User: How can a nanobody grip a site that mixes greasy side chains with acids, amides and histidines, much of it on loops? The target is an N-acetylmuramoyl-L-alanine amidase from Bacteroidales.

Target sequence: MRTITLIIIHCSATPEGKSLSAEACRQDHILHRGFRDIGYHFYITRDGEIHRGRALEKIGAHCRNHNTHSIGVCYEGGLDANGKPKDTRTLEQKGALLALLRELKRQYPKALVVGHRDLNPMKGCPCFDAVKEYSQVISYQK

Starting nanobody: QVQLVESGGGLVQVGGSLRLSCVVSGSIPSKYVMGWYRQAPGKRREMVADILVKGLEVYAGSVKGRFTISRDNAKKTSYLQMNNVKPEDTGVYYCRLNSSGDYWGQGTQVTVSS

This is the structural model for those sequences.
């Protein structure tokens, strides 16, 4: 069993008006990144549906130097129609993210919820402040 | 040119303490992540601790409660306080900086003896 210290929030960098299904994301990771499977453990489409990626016991491929001790959670979106960073989360995605993160914190109570940009400052991903937004989820941690 | 210089490594007895330092020279943006990684012989390099852009501290499960990472932003220096060391803490400790690029120091040896 992997020791999980981080739950890392990503976006797919998909512009408003475009879609990237879970299967399309998986195929992109296999074909263009050389991964065996989608790099995330969870992928949340704009309708708020939570799609499972890699099994939790498997090491992800979503954050250099942090894959072995983390769970990757990605939401579809993160760019405006012009390709600029934006918090594009739908109401459904916000609800699904919060529910998923609460469940993951029950399973991994010592894990911190952070955004990809908190670990790699060259990134805008996930295009919102995950640490600030989920401080309540973190603060229930004792 | 960004350069990272570790210091403070050496021999320490089981249960003892050691403090590692890492000084960054060169110009870096105001947002950065500093961390400590280690590599034991025959093993992959593993994360020990990171201090994130916003100051959150992340630890490997094997060192949580025993090691403390800190930084002095004015001096661009990261510290790893290693307390209650165990034989499995033996290895080369690398300082890492993630900012405008991903930079690594040359490493400092820590050897825990009984």
């Amino acid at each position: 069993m992997r020791t999980i210290t981080l739950i890392i929030i990503h976006c797919s960098a998909t512009p408003e008006g475009k879609s990237l299904s879970a299967e399309a994301c998986r195929q992109d990771h296999i074909l263009h990144r050389g991964f065996r499977d989608i790099g995330y453990h969870f992928y949340i489409t704009r309708d708020g549906e939570i799609h499972r990626g890699r099994a939790l016991e498997k090491i992800g491929a979503h954050c250099r130097n942090h894959n072995t001790h983390s769970i990757g959670v990605c939401y579809e979106g993160g760019l405006d129609a012009n390709g600029k960073p934006k918090d594009t989360r739908t109401l459904e995605q916000k609800g699904a993210l919060l529910a998923l993160l609460r469940e993951l914190k029950r399973q991994y109570p010592k894990a911190l919820v952070v955004g990809h940009r908190d670990l790699n400052p060259m990134k805008g991903c996930p295009c919102f402040d995950a640490v600030k937004e989920y401080s309540q989820v973190i603060s229930y941690q004792k | 040119q960004v350069q990272l210089v570790e210091s403070g490594g050496g021999l320490v007895q089981v249960g003892g303490s050691l403090r590692l330092s890492c000084v960054v020279s060169g110009s870096i943006p105001s947002k950065y992540v500093m961390g400590w990684y280690r590599q034991a012989p025959g093993k992959r390099r593993e994360m020990v601790a990171d201090i994130l852009v916003k100051g959150l501290e992340v630890y490997a499960g094997s060192v949580k409660g025993r090691f403390t990472i800190s930084r002095d932003n004015a001096k661009k220096t990261s510290y790893l306080q290693m307390n209650n060391v165990k034989p499995e803490d033996t290895g080369v400790y690398y300082c890492r900086l993630n900012s405008s690029g991903d930079y690594w120091g040359q490493g400092t040896q820590v050897t825990v003896s009984s």

Expert: It has to cover nonpolar surface while finding partners for the polar groups it buries. All structures and outcomes here are computed predictions, untested by experiment. Numbering is sequential along each chain, with no antibody scheme. Replacements are in the binder, and the residues they touch are the target's. The reference is the best design so far.

User: The first trial makes Y32W in CDR1 and S100F in CDR3, where the old residues graze Pro121 and Met122 respectively. Is this affinity-enhancing, affinity-reducing or neutral?

Expert: Affinity-reducing, by prediction. Phe100 rests against Met122, while Trp32 still only grazes Pro121. The contacts don't explain the decline.

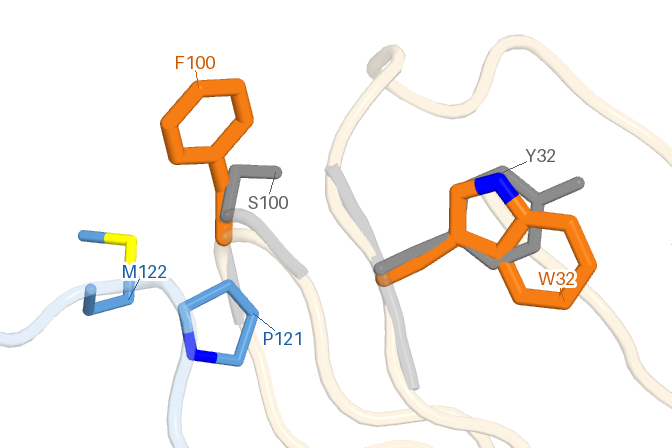
S100F and Y32W near target Pro121 and Met122, with old side chains gray, new ones orange and target residues blue. These views use one predicted model apiece and draw its polar contacts as dashes; the discussion ignores those that don't recur across predictions.

User: Leu52 in CDR2 lies against Asp118 and Leu119, and Ser99 in CDR3 brushes Pro121 and Met122. How do L52M and S99K alter recognition?

Expert: Predicted recognition worsens sharply, with no reliable placement of the binder. Flexible methionine may fit less snugly than leucine, though lysine could also be responsible.

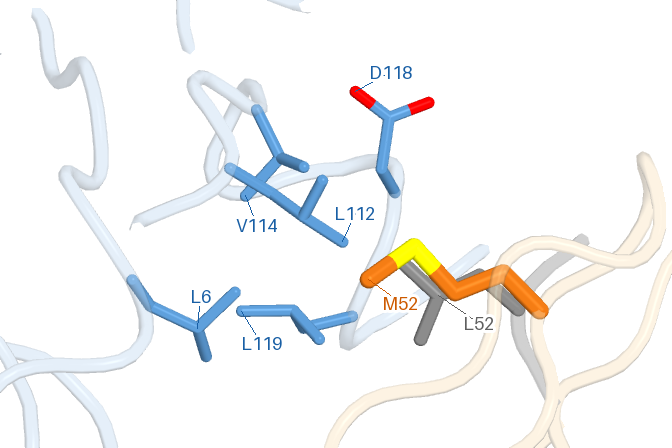
L52M near target Asp118 and Leu119.

User: In CDR2, Val53 contacts Pro121 and Val58 contacts Leu6. Does binding survive V53R with V58Y?

Expert: No, modelled binding weakens greatly, and the pose is uncertain. Either larger side chain may crowd a nonpolar contact suited to valine.

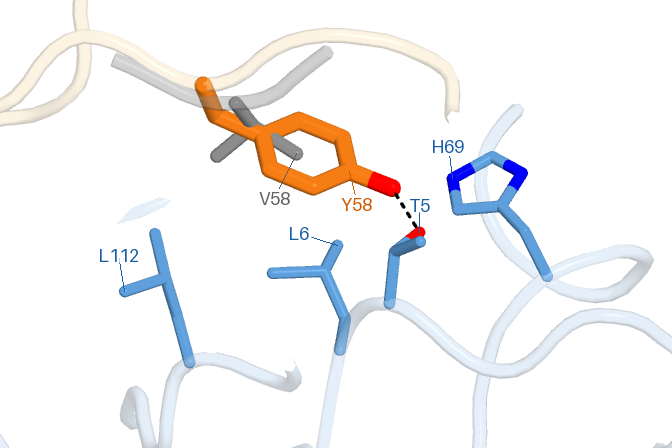
V58Y near target Leu6 and His69.

User: Lys31 in CDR1 skims Pro121, while Gly101 in CDR3 makes no lasting contact. Is the K31P, G101F variant a poorer binder?

Expert: Yes, it is predicted to be poorer. Pro31 and binder Val33 settle against Pro121, but Phe101 finds no partner. Binder Asn98 loses its hydrogen bond to the Leu119 backbone, which may outweigh the added packing.

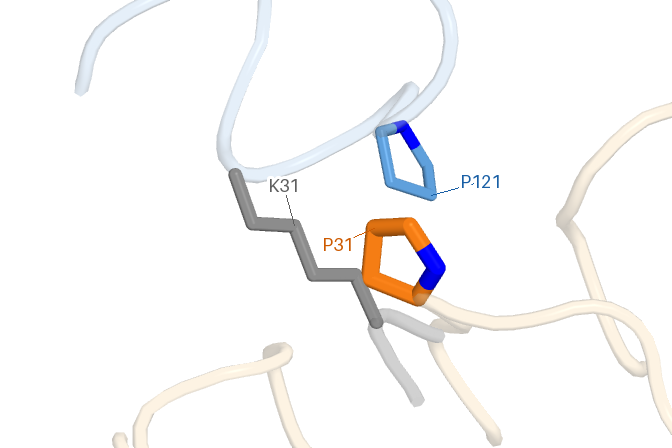
K31P beside target Pro121.

User: Val33 in CDR1 leans on Leu119, and Ser99 brushes Pro121 and Met122. How would you classify V33P with S99K?

Expert: Strongly affinity-reducing in the prediction, without a dependable pose. Proline removes a backbone hydrogen-bond donor and might distort CDR1, but its effect isn't separated from lysine's.

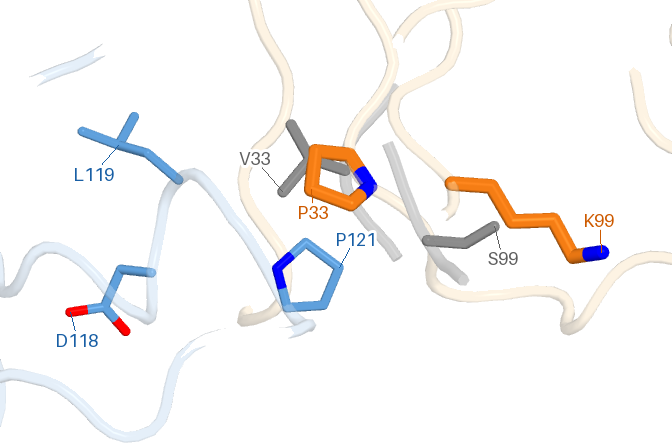
V33P and S99K near target Leu119 and Pro121.

User: Leu56 in CDR2 just reaches Val114, and Arg96 in CDR3 lies against Asn65. What do L56V and R96G do to recognition?

Expert: Computed recognition worsens, and the binder's position is doubtful. Both replacements shorten side chains, probably giving up contact surface.

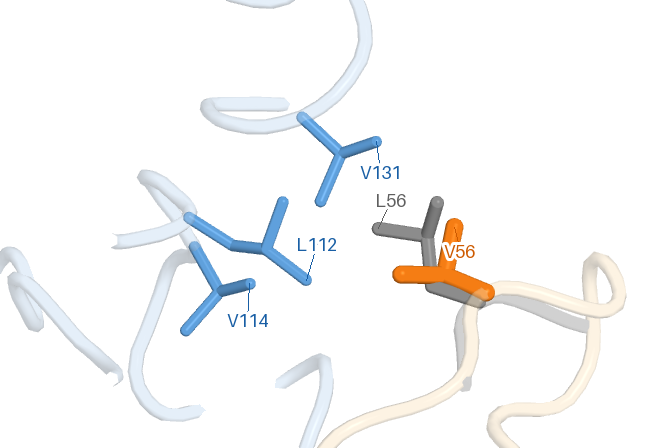
L56V near target Val114 and Val131.

User: Does binding withstand V33H with R96Q, which change the contacts with Leu119 and Asn65 respectively?

Expert: No, it is predicted to weaken greatly, with no trustworthy pose. Polar histidine may suit Leu119 poorly, or glutamine may lack arginine's reach.

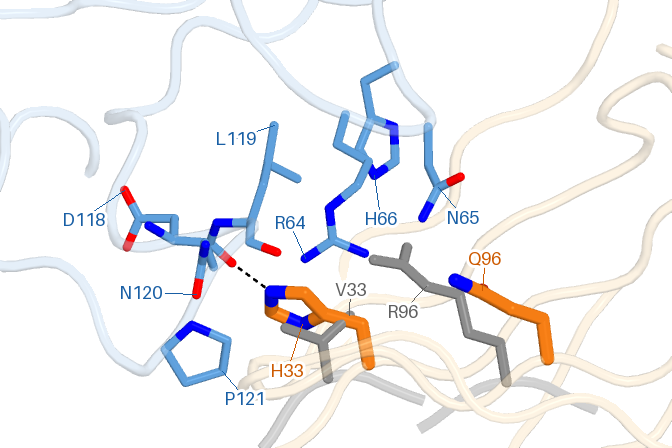
V33H and R96Q near target Leu119 and Asn65.

User: Ser99 and Ser100 both lightly touch Met122, and Ser99 also Pro121. Do S99K and S100M make a poorer binder?

Expert: Yes, by prediction. Both new residues merely graze Met122. Binder Val33 gains Pro121, but Asn98 again loses its bond to Leu119. Lys99 permits a pose here, suggesting that L52M and V33P contributed to the larger declines earlier.

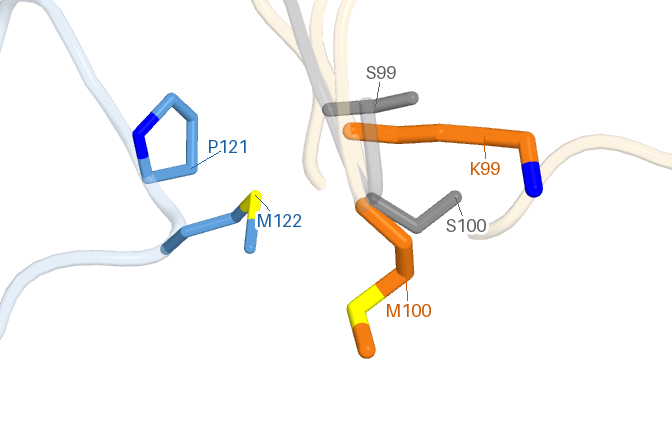
S99K and S100M near target Pro121 and Met122.

User: Asn98 in CDR3 hydrogen-bonds to the Leu119 backbone and contacts Asn120 and Pro121, while Leu56 skims Val114. Which class fits L56G with N98D?

Expert: Strongly affinity-reducing, as modelled, with the pose unresolved. Aspartate lacks asparagine's side-chain donor and could be costly to bury, while glycine may loosen CDR2.

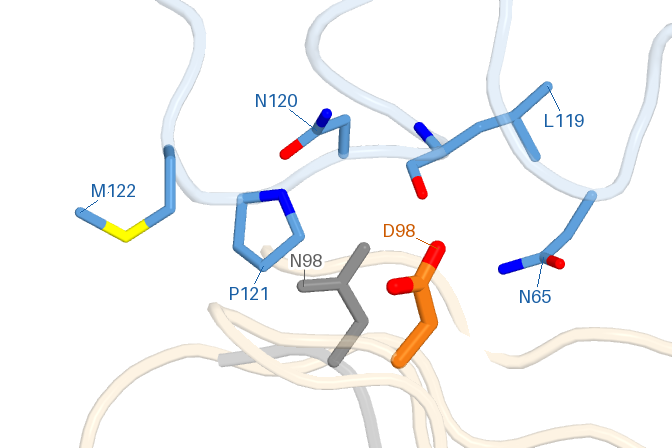
N98D near target Leu119, Asn120 and Pro121.

User: Tyr32 grazes Pro121, and Asp50 in CDR2 hydrogen-bonds to His66. How does recognition respond to Y32V with D50E?

Expert: Predicted recognition is essentially unchanged. Glu50 keeps the bond, Val32 remains marginal, and binder Val33 gains Pro121. Either acid seems able to serve His66.

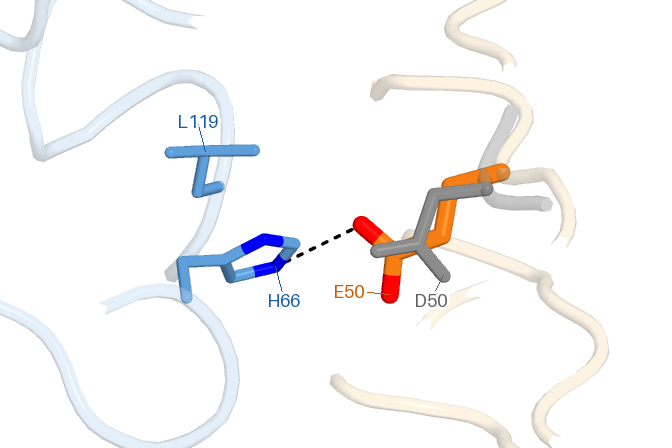
D50E beside target His66.

User: Does binding survive D50K with N98Y, replacing the residues bonded to His66 and the Leu119 backbone?

Expert: No, computed binding weakens drastically, and no convincing pose emerges. Lysine cannot accept a hydrogen bond as the acids can, and tyrosine adds bulk, so either could matter.

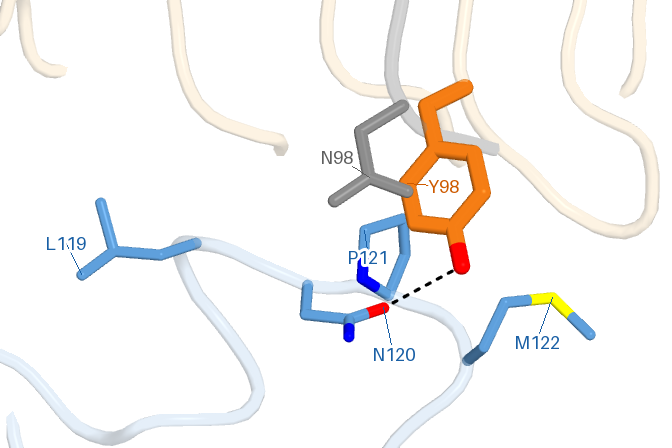
N98Y near target Leu119, Asn120 and Pro121.

User: Next come Y32N, at the light Pro121 contact, and N98Y, at the Leu119 backbone bond. Is this variant poorer?

Expert: No, it is a better predicted binder and becomes the reference. Tyr98 hydrogen-bonds to Asn120 and lies against it and Pro121, while Asn32 stays peripheral. Binder Lys31 and Val33 gain Pro121 and Met47 gains His66, though Arg96 eases off Asn65.

Tyrosine plausibly suits this loop by offering both a flat face and a polar group, although Y32N may contribute. The previous decline now points toward D50K.

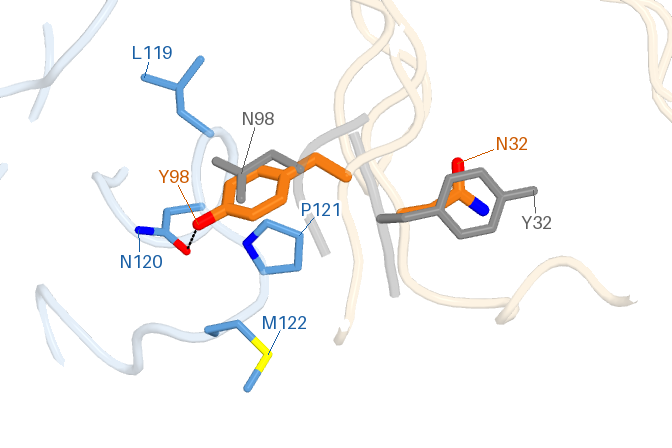
N98Y and Y32N near target Asn120 and Pro121.

User: Asp50 bonds to His66, and Tyr98 engages Asn120 and Pro121. How do D50E and Y98R classify?

Expert: Neutral in the prediction, so the reference stays. Glu50 holds His66, and Arg98 bonds to the Leu119 backbone and contacts Pro121, which binder Lys31 leaves. One hydrogen bond apparently substitutes for another.

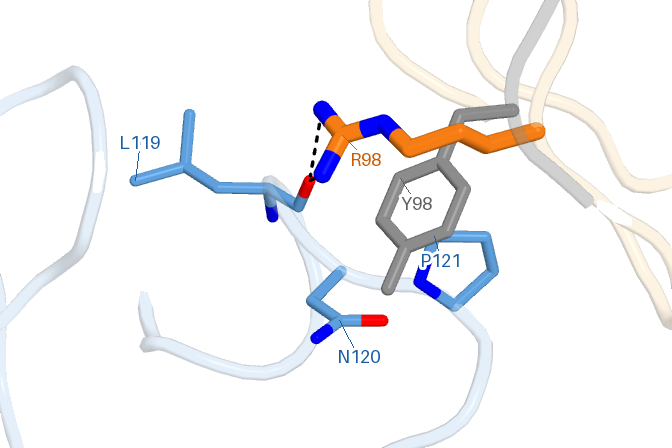
Y98R near target Leu119, Asn120 and Pro121.

User: In CDR2, Lys54 forms a salt bridge with Asp129 and contacts Val131, while Glu57 brushes Leu112. How do K54Q and E57I alter recognition?

Expert: Predicted recognition improves, and both carry into the new reference. Gln54 hydrogen-bonds to Asp118 and Asp129 and keeps Val131, while Ile57 only brushes Leu112. Binder Val53 now meets Asp118, adding a backbone-to-backbone hydrogen bond, although the recent gains at Lys31, Val33 and Met47 disappear.

A neutral amide may be easier to bury than lysine, seating CDR2 more closely, but neither replacement is tested alone.

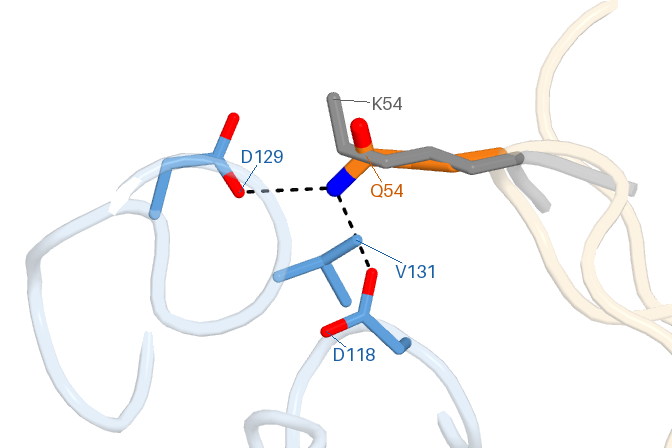
K54Q near target Asp118, Asp129 and Val131.

User: Leu52 rests against Leu119, and Ile57 skims Leu112. Does binding survive L52F with I57T?

Expert: No, it is expected to weaken greatly, and the placement is unreliable. As with methionine, leucine's particular shape may be missed, though threonine could contribute.

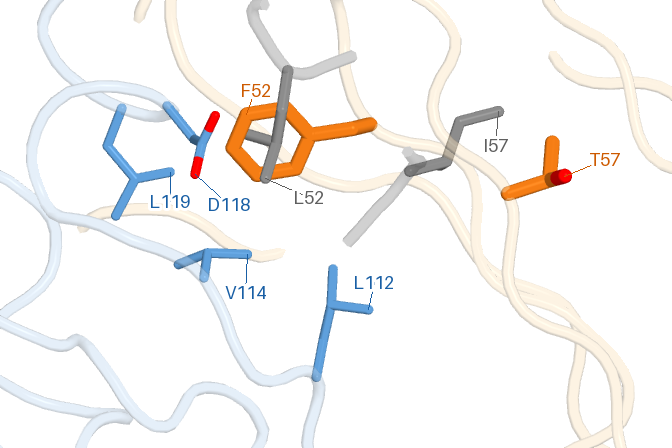
L52F and I57T near target Leu119 and Leu112.

User: Val53 bonds to Asp118 and touches Pro121, while Tyr59 in CDR2 grazes Thr5. Do V53H and Y59Q give a poorer binder?

Expert: Yes, a far poorer one by prediction. Neither new residue holds a contact. Binder Gln54 loses Asp129 and Val131, Met47 loses His69, and Lys64 nears the like-charged target Lys110, though Val33 regains Pro121. Histidine may be too bulky here, displacing CDR2.

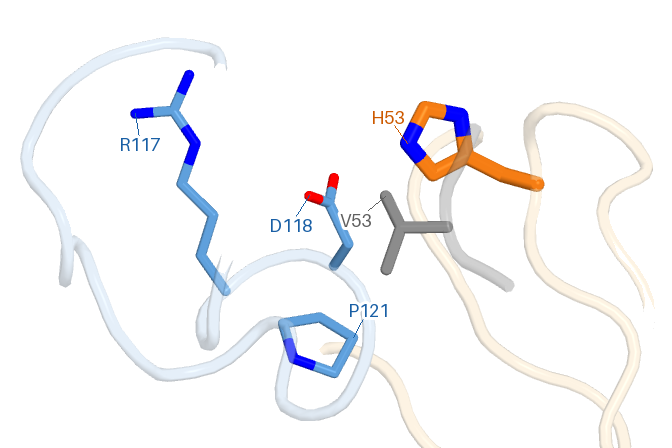
V53H near target Asp118 and Pro121.

User: Leu52 contacts Leu119, and Arg96 now only brushes Asn65 and His66. Where do L52Y and R96L fall?

Expert: They are predicted to be strongly affinity-reducing, with no credible pose. Tyrosine may crowd Leu119, or leucine may suit Arg96's polar neighbours poorly.

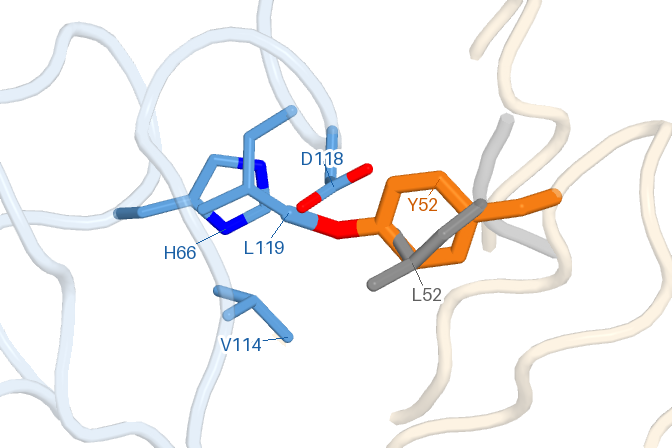
L52Y near target Asp118 and Leu119.

User: Leu56 now lies against Val131, and Ile57 skims Leu112. What happens to recognition with L56F and I57L?

Expert: Modelled recognition worsens sharply. Phe56 contacts Val131 and Tyr140, and Leu57 grazes Leu112, Gln141 and Lys142. Binder Lys31 and Val33 regain Pro121, and Met47 regains His66. These added contacts leave the decline unexplained.

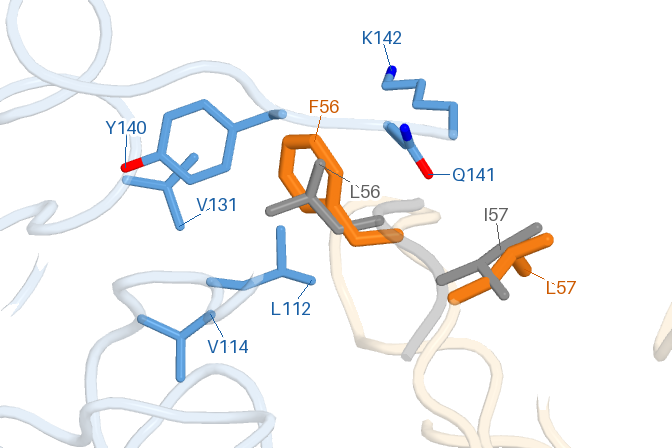
L56F and I57L near target Leu112, Val131 and Tyr140.

User: Which design is best overall?

Expert: The one carrying Y32N, K54Q, E57I and N98Y. It is predicted to bind far better than the start, with moderate confidence in its interface.

Final sequence: QVQLVESGGGLVQVGGSLRLSCVVSGSIPSKNVMGWYRQAPGKRREMVADILVQGLIVYAGSVKGRFTISRDNAKKTSYLQMNNVKPEDTGVYYCRLYSSGDYWGQGTQVTVSS

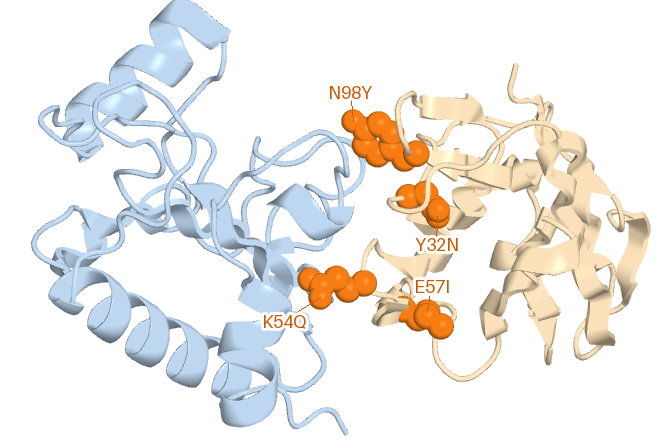
The final complex, with the target pale blue, the binder pale orange and side chains that differ from the start as orange spheres.

User: What does this target want from a binder?

Expert: The predictions favor modest aliphatic side chains: binder Val33 and Leu52 against Leu119, Val53 against Asp118 and Pro121, Leu56 against Val131, and Val58 against Leu6. Framework Tyr37 and Met47, never varied, cover Asn65 and His69.

Around these, they favor an acid at binder position 50 for His66, glutamine at 54 for Asp118 and Asp129, and tyrosine or arginine at 98 for the target's Leu119 to Pro121 loop.

They disfavor bulkier side chains at binder positions 52, 53, 56 and 58, lysine at 50, aspartate at 98, replacing Val33 or Arg96, and enlarging residues 99 to 101. Because every replacement comes in a pair, these preferences remain inferences.